# Design review: an antibody Fv against a phosphopantetheine-binding protein

The target, a phosphopantetheine-binding protein from the Sinorhizobium/Ensifer group: MADAAELMPERILARKYAMEIVEAILGNHPDSLDDTFEALGADSVDFIAIEIEVEEISGQEIEAGTFQGTTVGDLAAFIEERLS

The starting Fv: VH: QVQLVESGGGLIQPGGSLRLSCAASGFTFSRSAMSWVRQAPGKGLEWVSVIPGVRLRAYADSVKGRFTISRDNSKNTLYLQMNSLRAEDTAVYYCARFDALHESFDYWGQGTLVTVSS VL: QSALTQPPSASGSPGQSVTISCTGTSSDVGALSNVSWYQQHPGKAPKLMIYEDSKRASGVPDRFSGSKSGNTASLTVSGLQAEDEADYYCSSVGLLLRYIVFGGGTKLTVL

A model of the two together, with the target as the first chain:
Amino acid sequence: MADAAELMPERILARKYAMEIVEAILGNHPDSLDDTFEALGADSVDFIAIEIEVEEISGQEIEAGTFQGTTVGDLAAFIEERLS
Amino acid sequence: QVQLVESGGGLIQPGGSLRLSCAASGFTFSRSAMSWVRQAPGKGLEWVSVIPGVRLRAYADSVKGRFTISRDNSKNTLYLQMNSLRAEDTAVYYCARFDALHESFDYWGQGTLVTVSS
Amino acid sequence: QSALTQPPSASGSPGQSVTISCTGTSSDVGALSNVSWYQQHPGKAPKLMIYEDSKRASGVPDRFSGSKSGNTASLTVSGLQAEDEADYYCSSVGLLLRYIVFGGGTKLTVL
């Protein structure tokens, strides 16, 4: 497994941001990147709030409904793409 | 071996500007988060700014709007543009590598002194 | 004020143990996350000693140990030696990397 010095900072931070955003909006820290938004109880208002947080941290405008992922890991990938 | 060498410090009047540079070697600069940390004479360490990658930047409240962190990955160089300098900005400015995974400053330069004096 | 509070000084005799505390003091910072510790000798740059609360950086002797309980982190220096006389700083990272904070520092004197 690659050590921390070999991972791109954007990927490391995107994973941390995904976990923190989900906890802030949905109320519980996810167990892993594989947790689904369905299992975490997310609704359409929660996805709007998630996209607003990604917009704030990335500095990029995000149209409502752009994020279509189903897992916390999908959110991490969505964030990473916008930090690169 | 990792080396970080700061330059660009000096004496400046309040309201002036300076640009600090940090030449990096011994590691893959473009894959590393970088930071500035300062220390006023006889005082403690104060975080100034971090640039994890290409777009994301964060700043201490005391410098927001006046300081800009940037990097040139083709030159392995970190920068700090300091505008509207104040006496309280007087400090040794350290360049440091920030380990984003472990959230720690694992390598430090020797620092460059900035003196803001009327 | 610093969001992390350290005692301004600590002291011990050679061979003894000394513990330096670091306590989160601001609701804006929240609970302590990963805590790191830095040693700084006079006129020198800081050196990373401990990261992730308790992990020693490369080359740091095992007489340096870190721990965290609740909102307080601790650095313990056992088997105190003259070269351990230095300033020690804790650091932690705020939510979403919005800010990074250092404690005010502790001057460790070896008697």

The site was mostly helical. It combined nonpolar and aromatic target residues, including Met8, Pro9, Ile12, Leu13, Tyr17, Ile21, Ile57 and Leu83, with charged Glu10, Lys16, Glu20, Glu23 and Glu53.

Every structure and binding outcome here was computed rather than measured. Numbering is sequential along each chain, and binder residues are marked heavy or light. Each mutant was made from the template, the best design up to that point. The first template was the starting Fv, which could not be placed reliably on the target.

## Mutant 1

Heavy Pro52Leu and Arg55Tyr rendered the binder less sticky than the template in prediction. Neither design had a dependable pose, so contacts could not explain the effect of these CDR-H2 edits.

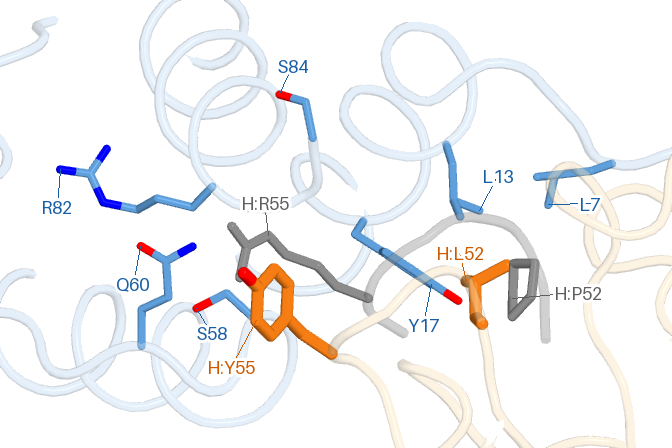
Heavy Arg55Tyr and Pro52Leu, with old side chains gray, new ones orange, and target residues including Leu13, Tyr17 and Arg82 blue. Dashes in these pictures mark polar contacts in a single prediction; the description keeps to bonds found in a majority of the models.

## Mutant 2

Carrying heavy Arg31Asn, Ala33Ser and Leu101Glu with light Leu97Lys, the binder was expected to attach less firmly. Leucines in CDR-H3 and CDR-L3 became charged and CDR-H1 lost a charge, but the pose stayed uncertain and no single edit could be blamed.

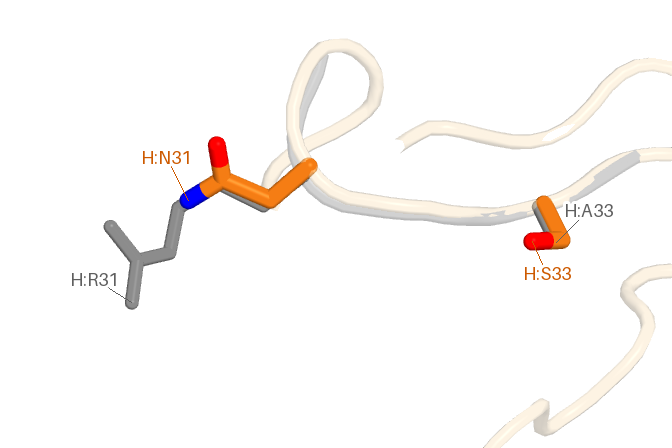
Heavy Arg31Asn and Ala33Ser, with the old binder laid onto the new pose and no target residue near enough to draw.

## Mutant 3

With heavy Leu56Lys and light Arg98Asn, predicted binding went down. CDR-H2 gained a positive charge and CDR-L3 lost one, again without a pose clear enough to interpret.

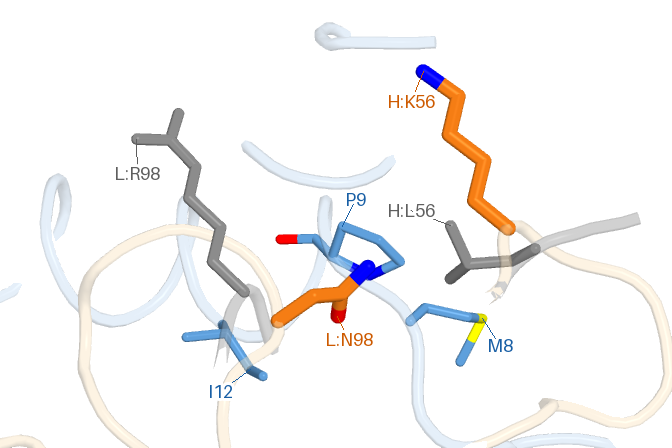
Heavy Leu56Lys and light Arg98Asn, with the old binder laid onto the new pose beside target Met8, Pro9 and Ile12.

## Mutant 4

In the modelled complex, the mutant with heavy Pro52Leu, Arg55Lys, Ala100Thr and Glu103Asp bound less favorably than the template. These CDR-H2 and CDR-H3 edits preserved every charge and left the placement unresolved.

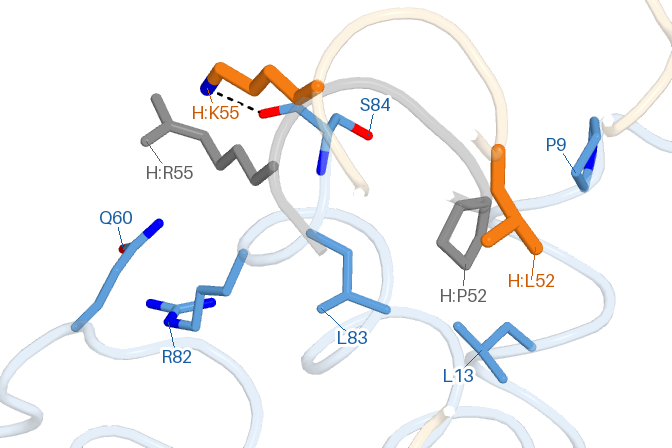
Heavy Arg55Lys and Pro52Leu with target residues including Pro9, Leu13 and Leu83.

## Mutant 5

Heavy Pro52Val and Leu56Tyr were predicted to make the binder less sticky. CDR-H2 lost a rigid proline and gained an aromatic ring, but no trustworthy contacts emerged. The starting Fv remained the template.

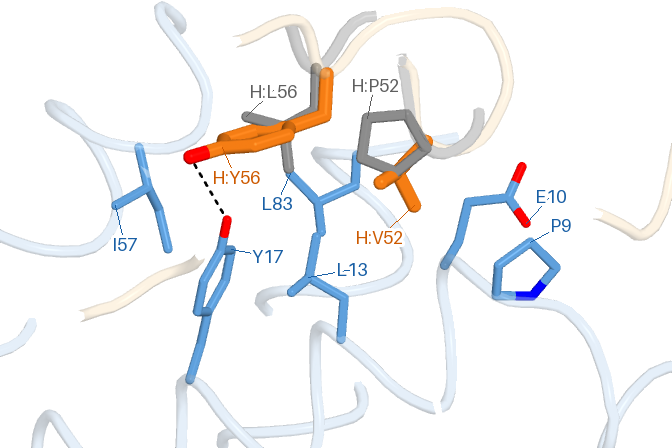
Heavy Leu56Tyr and Pro52Val with target residues including Pro9, Leu13 and Tyr17.

## Mutant 6

Carrying heavy Arg55Ser and Ala100Val, the binder was expected to attach more firmly, and it became the template. A well-defined pose appeared. Heavy Ser55 hydrogen-bonded to the backbone of target Leu83, while heavy Val100 in CDR-H3 rested against target Pro9, Ile12 and Leu13. A small hydroxyl plausibly suited exposed backbone, and valine a nonpolar patch, though this mutant did not separate their effects.

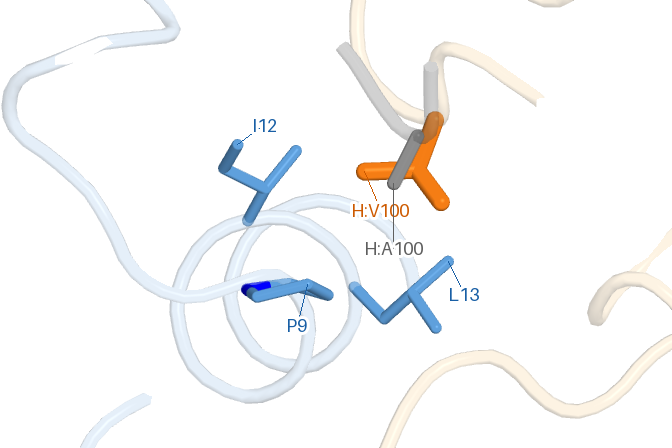
Heavy Ala100Val with target Pro9, Ile12 and Leu13.

## Mutant 7

With light Leu95Ile, predicted binding stayed about the same. Both isomers lay against target Glu20 from CDR-L3, so the branching seemed to matter little. The template was kept.

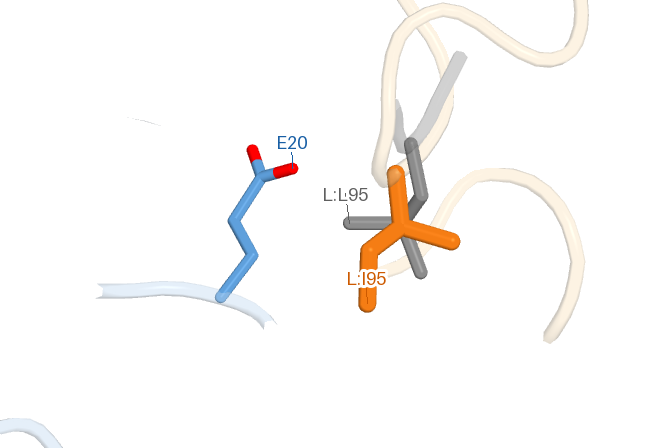
Light Leu95Ile with target Glu20.

## Mutant 8

In the modelled complex, the mutant with heavy Leu56Tyr, Ala58Leu and Leu101Glu plus light Leu95Ile bound more favorably than the template. All four edits were carried forward.

Heavy Leu56 had touched target Tyr17 and Leu83. Tyrosine kept both, reached target Leu13 and Ile57, and hydrogen-bonded to Tyr17 and the Ile57 backbone. Heavy Leu58 only grazed target Tyr17, and heavy Glu101 traded packing on target Ile12 for a backbone hydrogen bond to Lys16. The bond from heavy Ser55 moved to the backbone of target Ser84, while light Ile95 and Leu96 lost contact with target Glu20 and Tyr17 respectively. The tyrosine made the most new contacts, but its share of the gain was not isolated.

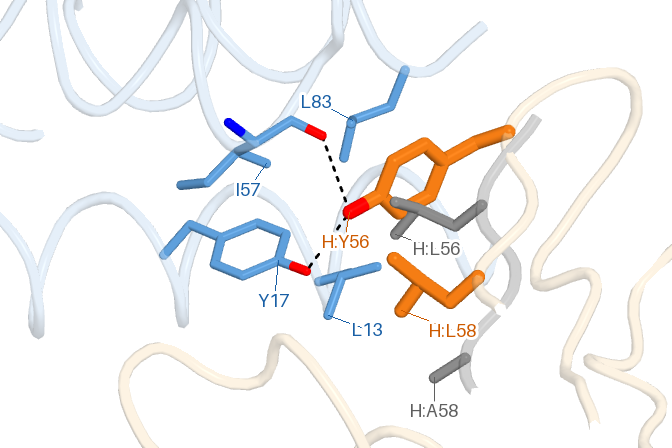
Heavy Leu56Tyr and Ala58Leu with target Leu13, Tyr17, Ile57 and Leu83.

## Mutant 9

Heavy Arg31Gly, Val100Asp and Glu101Trp with light Leu96Met rendered the binder far less sticky in prediction. The defined pose was lost. Heavy Val100 had sat on target Ile12 and Leu13, where burying a carboxylate would probably be costly. However, the other edits also altered residues touching target Ala4, Met8, Lys16, Glu20 and Ile21, so any could have contributed.

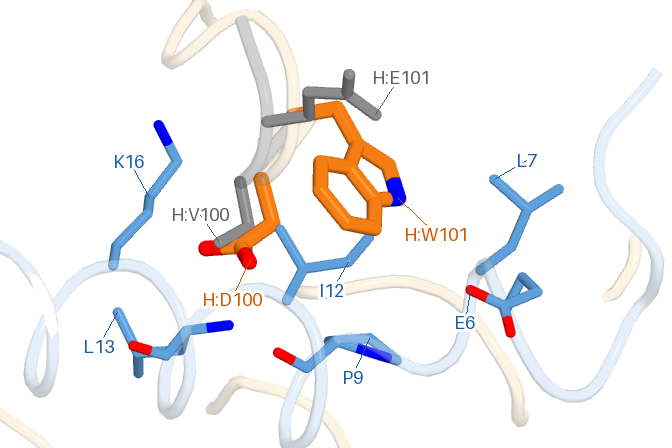
Heavy Val100Asp and Glu101Trp laid onto the earlier pose, with target residues including Ile12, Leu13 and Lys16.

## Mutant 10

Carrying heavy Val54Ile, the binder was expected to attach about as firmly, and the template stood. Valine's backbone hydrogen bond to target Glu10 gave way to a glancing contact, and heavy Tyr56 lost its bond to the backbone of target Ile57. Neither bond appeared essential.

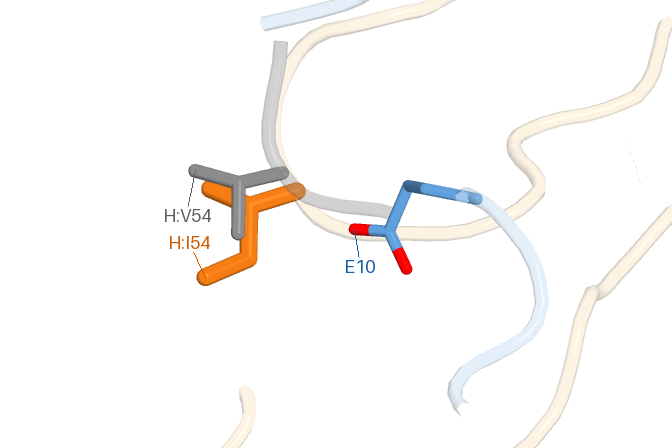
Heavy Val54Ile with target Glu10.

## Mutant 11

With heavy Pro52Val, predicted binding went up sharply, giving a new template. Proline had touched only target Leu13, whereas valine also covered Pro9. Heavy Glu103, light Ile95 and light Leu96 gained packing against target Lys16, Glu20 and Tyr17 respectively, although heavy Glu101 lost its backbone bond.

Valine may have filled the nonpolar patch better and let the other loops settle. The same edit had been part of the unfavorable mutant 5, which suggested that its value depended on the surrounding residues.

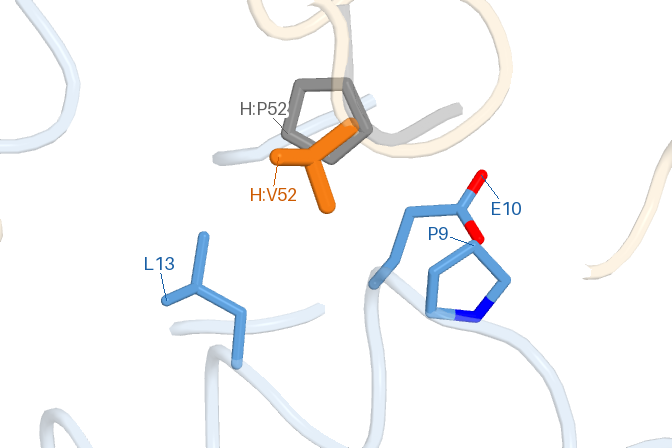
Heavy Pro52Val with target Pro9, Glu10 and Leu13.

## Mutant 12

In the modelled complex, the heavy Tyr56Val mutant bound less favorably than the template. Valine still met target Leu13 and Leu83 but lost the packing and hydrogen bonds with Tyr17 and Ile57, presumably for lack of reach and a hydroxyl. New contacts from heavy Ser55 to target Leu83 and Ser84 did not compensate.

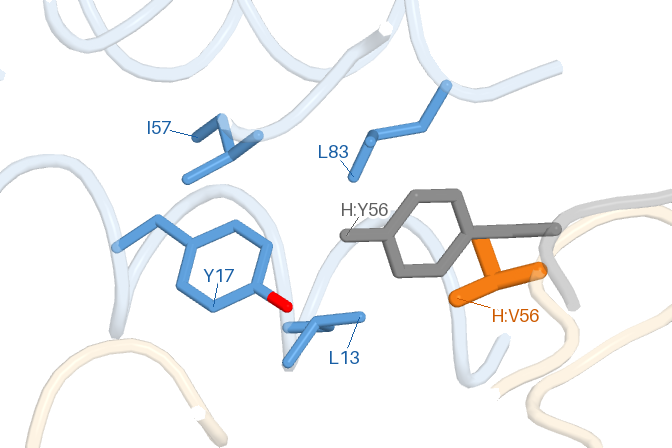
Heavy Tyr56Val with target Leu13, Tyr17, Ile57 and Leu83.

## Mutant 13

Heavy Ser55Arg, a return to the starting residue, was predicted to make the binder far less sticky. Serine had only brushed target Leu83 and Ser84. Arginine leaned on Ser84, and heavy Val54 lost its bond to target Glu10, while heavy Val52 and Glu101 gained contacts. These shifts hardly explained so large a drop. A long, charged side chain may have fitted poorly beside the target's C-terminus.

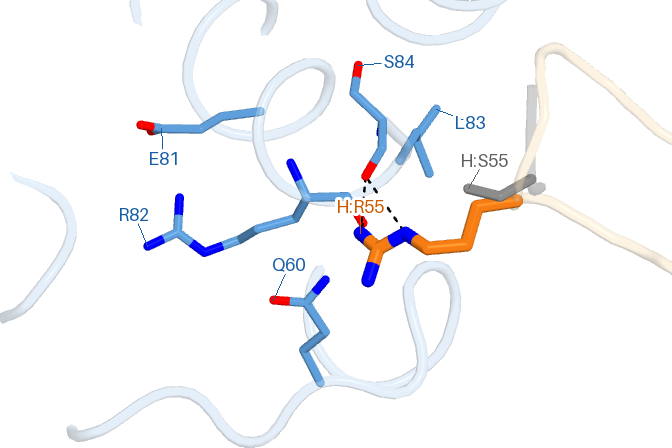
Heavy Ser55Arg with target residues including Arg82, Leu83 and Ser84.

## Mutant 14

Carrying heavy Arg31Phe, Val54Tyr and Glu101Asp with light Leu96Tyr, the binder was expected to attach far less firmly. Light Tyr96 kept target Tyr17, Ile21 and Ile57 but gave up Glu20, and heavy Tyr54 found no lasting partner. Heavy Tyr56 separated from target Tyr17, as did heavy Val100 from target Leu13.

The added rings may have disturbed the center of the interface, outweighing broader packing by heavy Phe31 and a new salt bridge from light Arg98 to target Glu56.

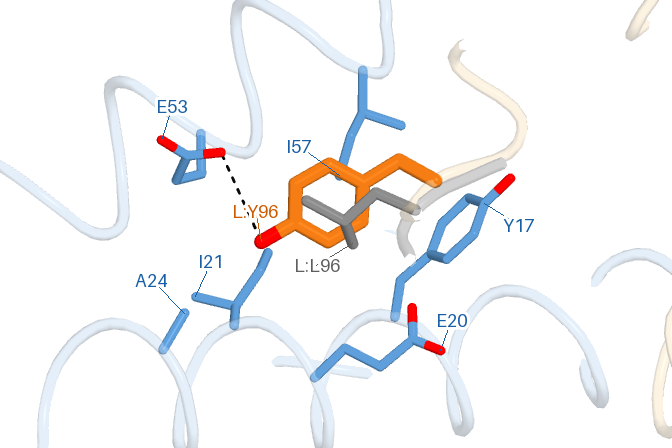
Light Leu96Tyr with target residues including Tyr17, Glu20, Ile21 and Ile57.

## Mutant 15

With light Ala31Lys and Asn34Pro, predicted binding went down. Neither CDR-L1 position had made steady contact before. The lysine formed a salt bridge with target Glu23, but heavy Val54 lost its bond to target Glu10 and heavy Glu103 its packing against target Lys16. Exposed salt bridges often add little, and the proline, which stayed off the target, may have strained the loop.

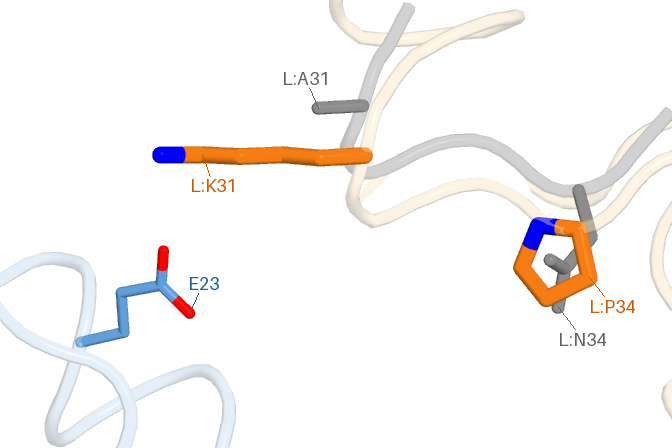
Light Ala31Lys and Asn34Pro with target Glu23.

## Mutant 16

In the modelled complex, the mutant with heavy Gly53Leu, Val54Pro and Tyr56Phe plus light Ile95Val bound far less favorably than the template. Heavy Leu53 reached target Glu10 and Leu83, but heavy Pro54 lost the Glu10 bond. Heavy Phe56, lacking a hydroxyl, lost its hydrogen bonds and its contact with target Ile57, and CDR-L3 packing thinned. Replacing glycine and adding proline could have reshaped CDR-H2, so the hydroxyl alone could not be blamed.

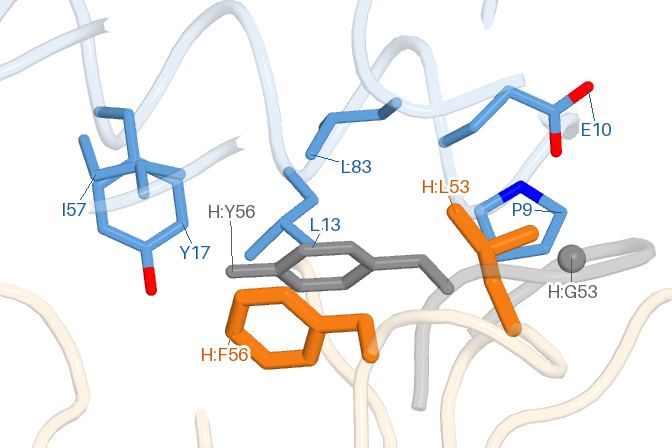
Heavy Tyr56Phe and Gly53Leu with target residues including Glu10, Tyr17, Ile57 and Leu83.

## The best design and what the target favored

Mutant 11 was the best overall, with a confidently modelled interface and far better predicted binding than the start. It carried heavy Pro52Val, Arg55Ser, Leu56Tyr, Ala58Leu, Ala100Val and Leu101Glu, plus light Leu95Ile.

Its sequence: VH: QVQLVESGGGLIQPGGSLRLSCAASGFTFSRSAMSWVRQAPGKGLEWVSVIVGVSYRLYADSVKGRFTISRDNSKNTLYLQMNSLRAEDTAVYYCARFDVEHESFDYWGQGTLVTVSS VL: QSALTQPPSASGSPGQSVTISCTGTSSDVGALSNVSWYQQHPGKAPKLMIYEDSKRASGVPDRFSGSKSGNTASLTVSGLQAEDEADYYCSSVGILLRYIVFGGGTKLTVL

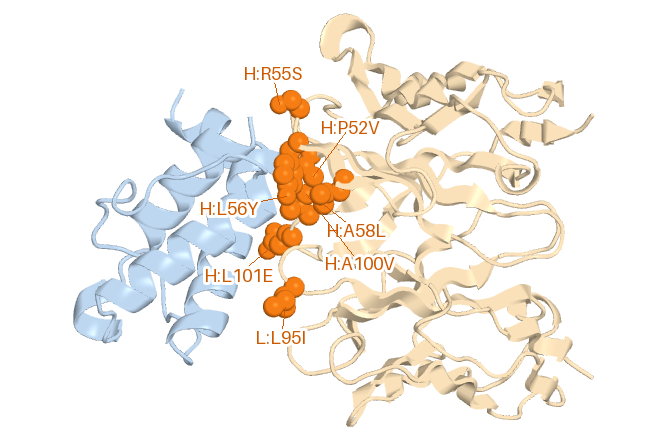
The final complex, with the target pale blue, the binder pale orange, and side chains that differ from the start as orange spheres.

The predictions favored compact nonpolar side chains over target Pro9, Ile12 and Leu13, supplied by heavy Val52 and Val100. They also favored tyrosine at heavy 56, spanning target Leu13, Tyr17, Ile57 and Leu83, and a small serine at heavy 55. Single edits supported the choices at heavy 52, 55 and 56, whereas heavy 100 was only changed in combination.

Light Leu96 and Leu97 extended the nonpolar cover around target Tyr17. Salt bridges joined heavy Glu103 to target Lys16 and light Arg98 to target Glu53, though none of these binder residues was tested alone. Conservative swaps were tolerated at heavy 54 and light 95.

The predictions disfavored arginine at heavy 55 and shortening heavy 56 to valine. Less certainly, because the edits came in groups, they argued against a charge at heavy 100, bulky rings at heavy 54 and light 96, and new loop prolines. Contacts gained at the rim did not make up for predicted losses nearer the center.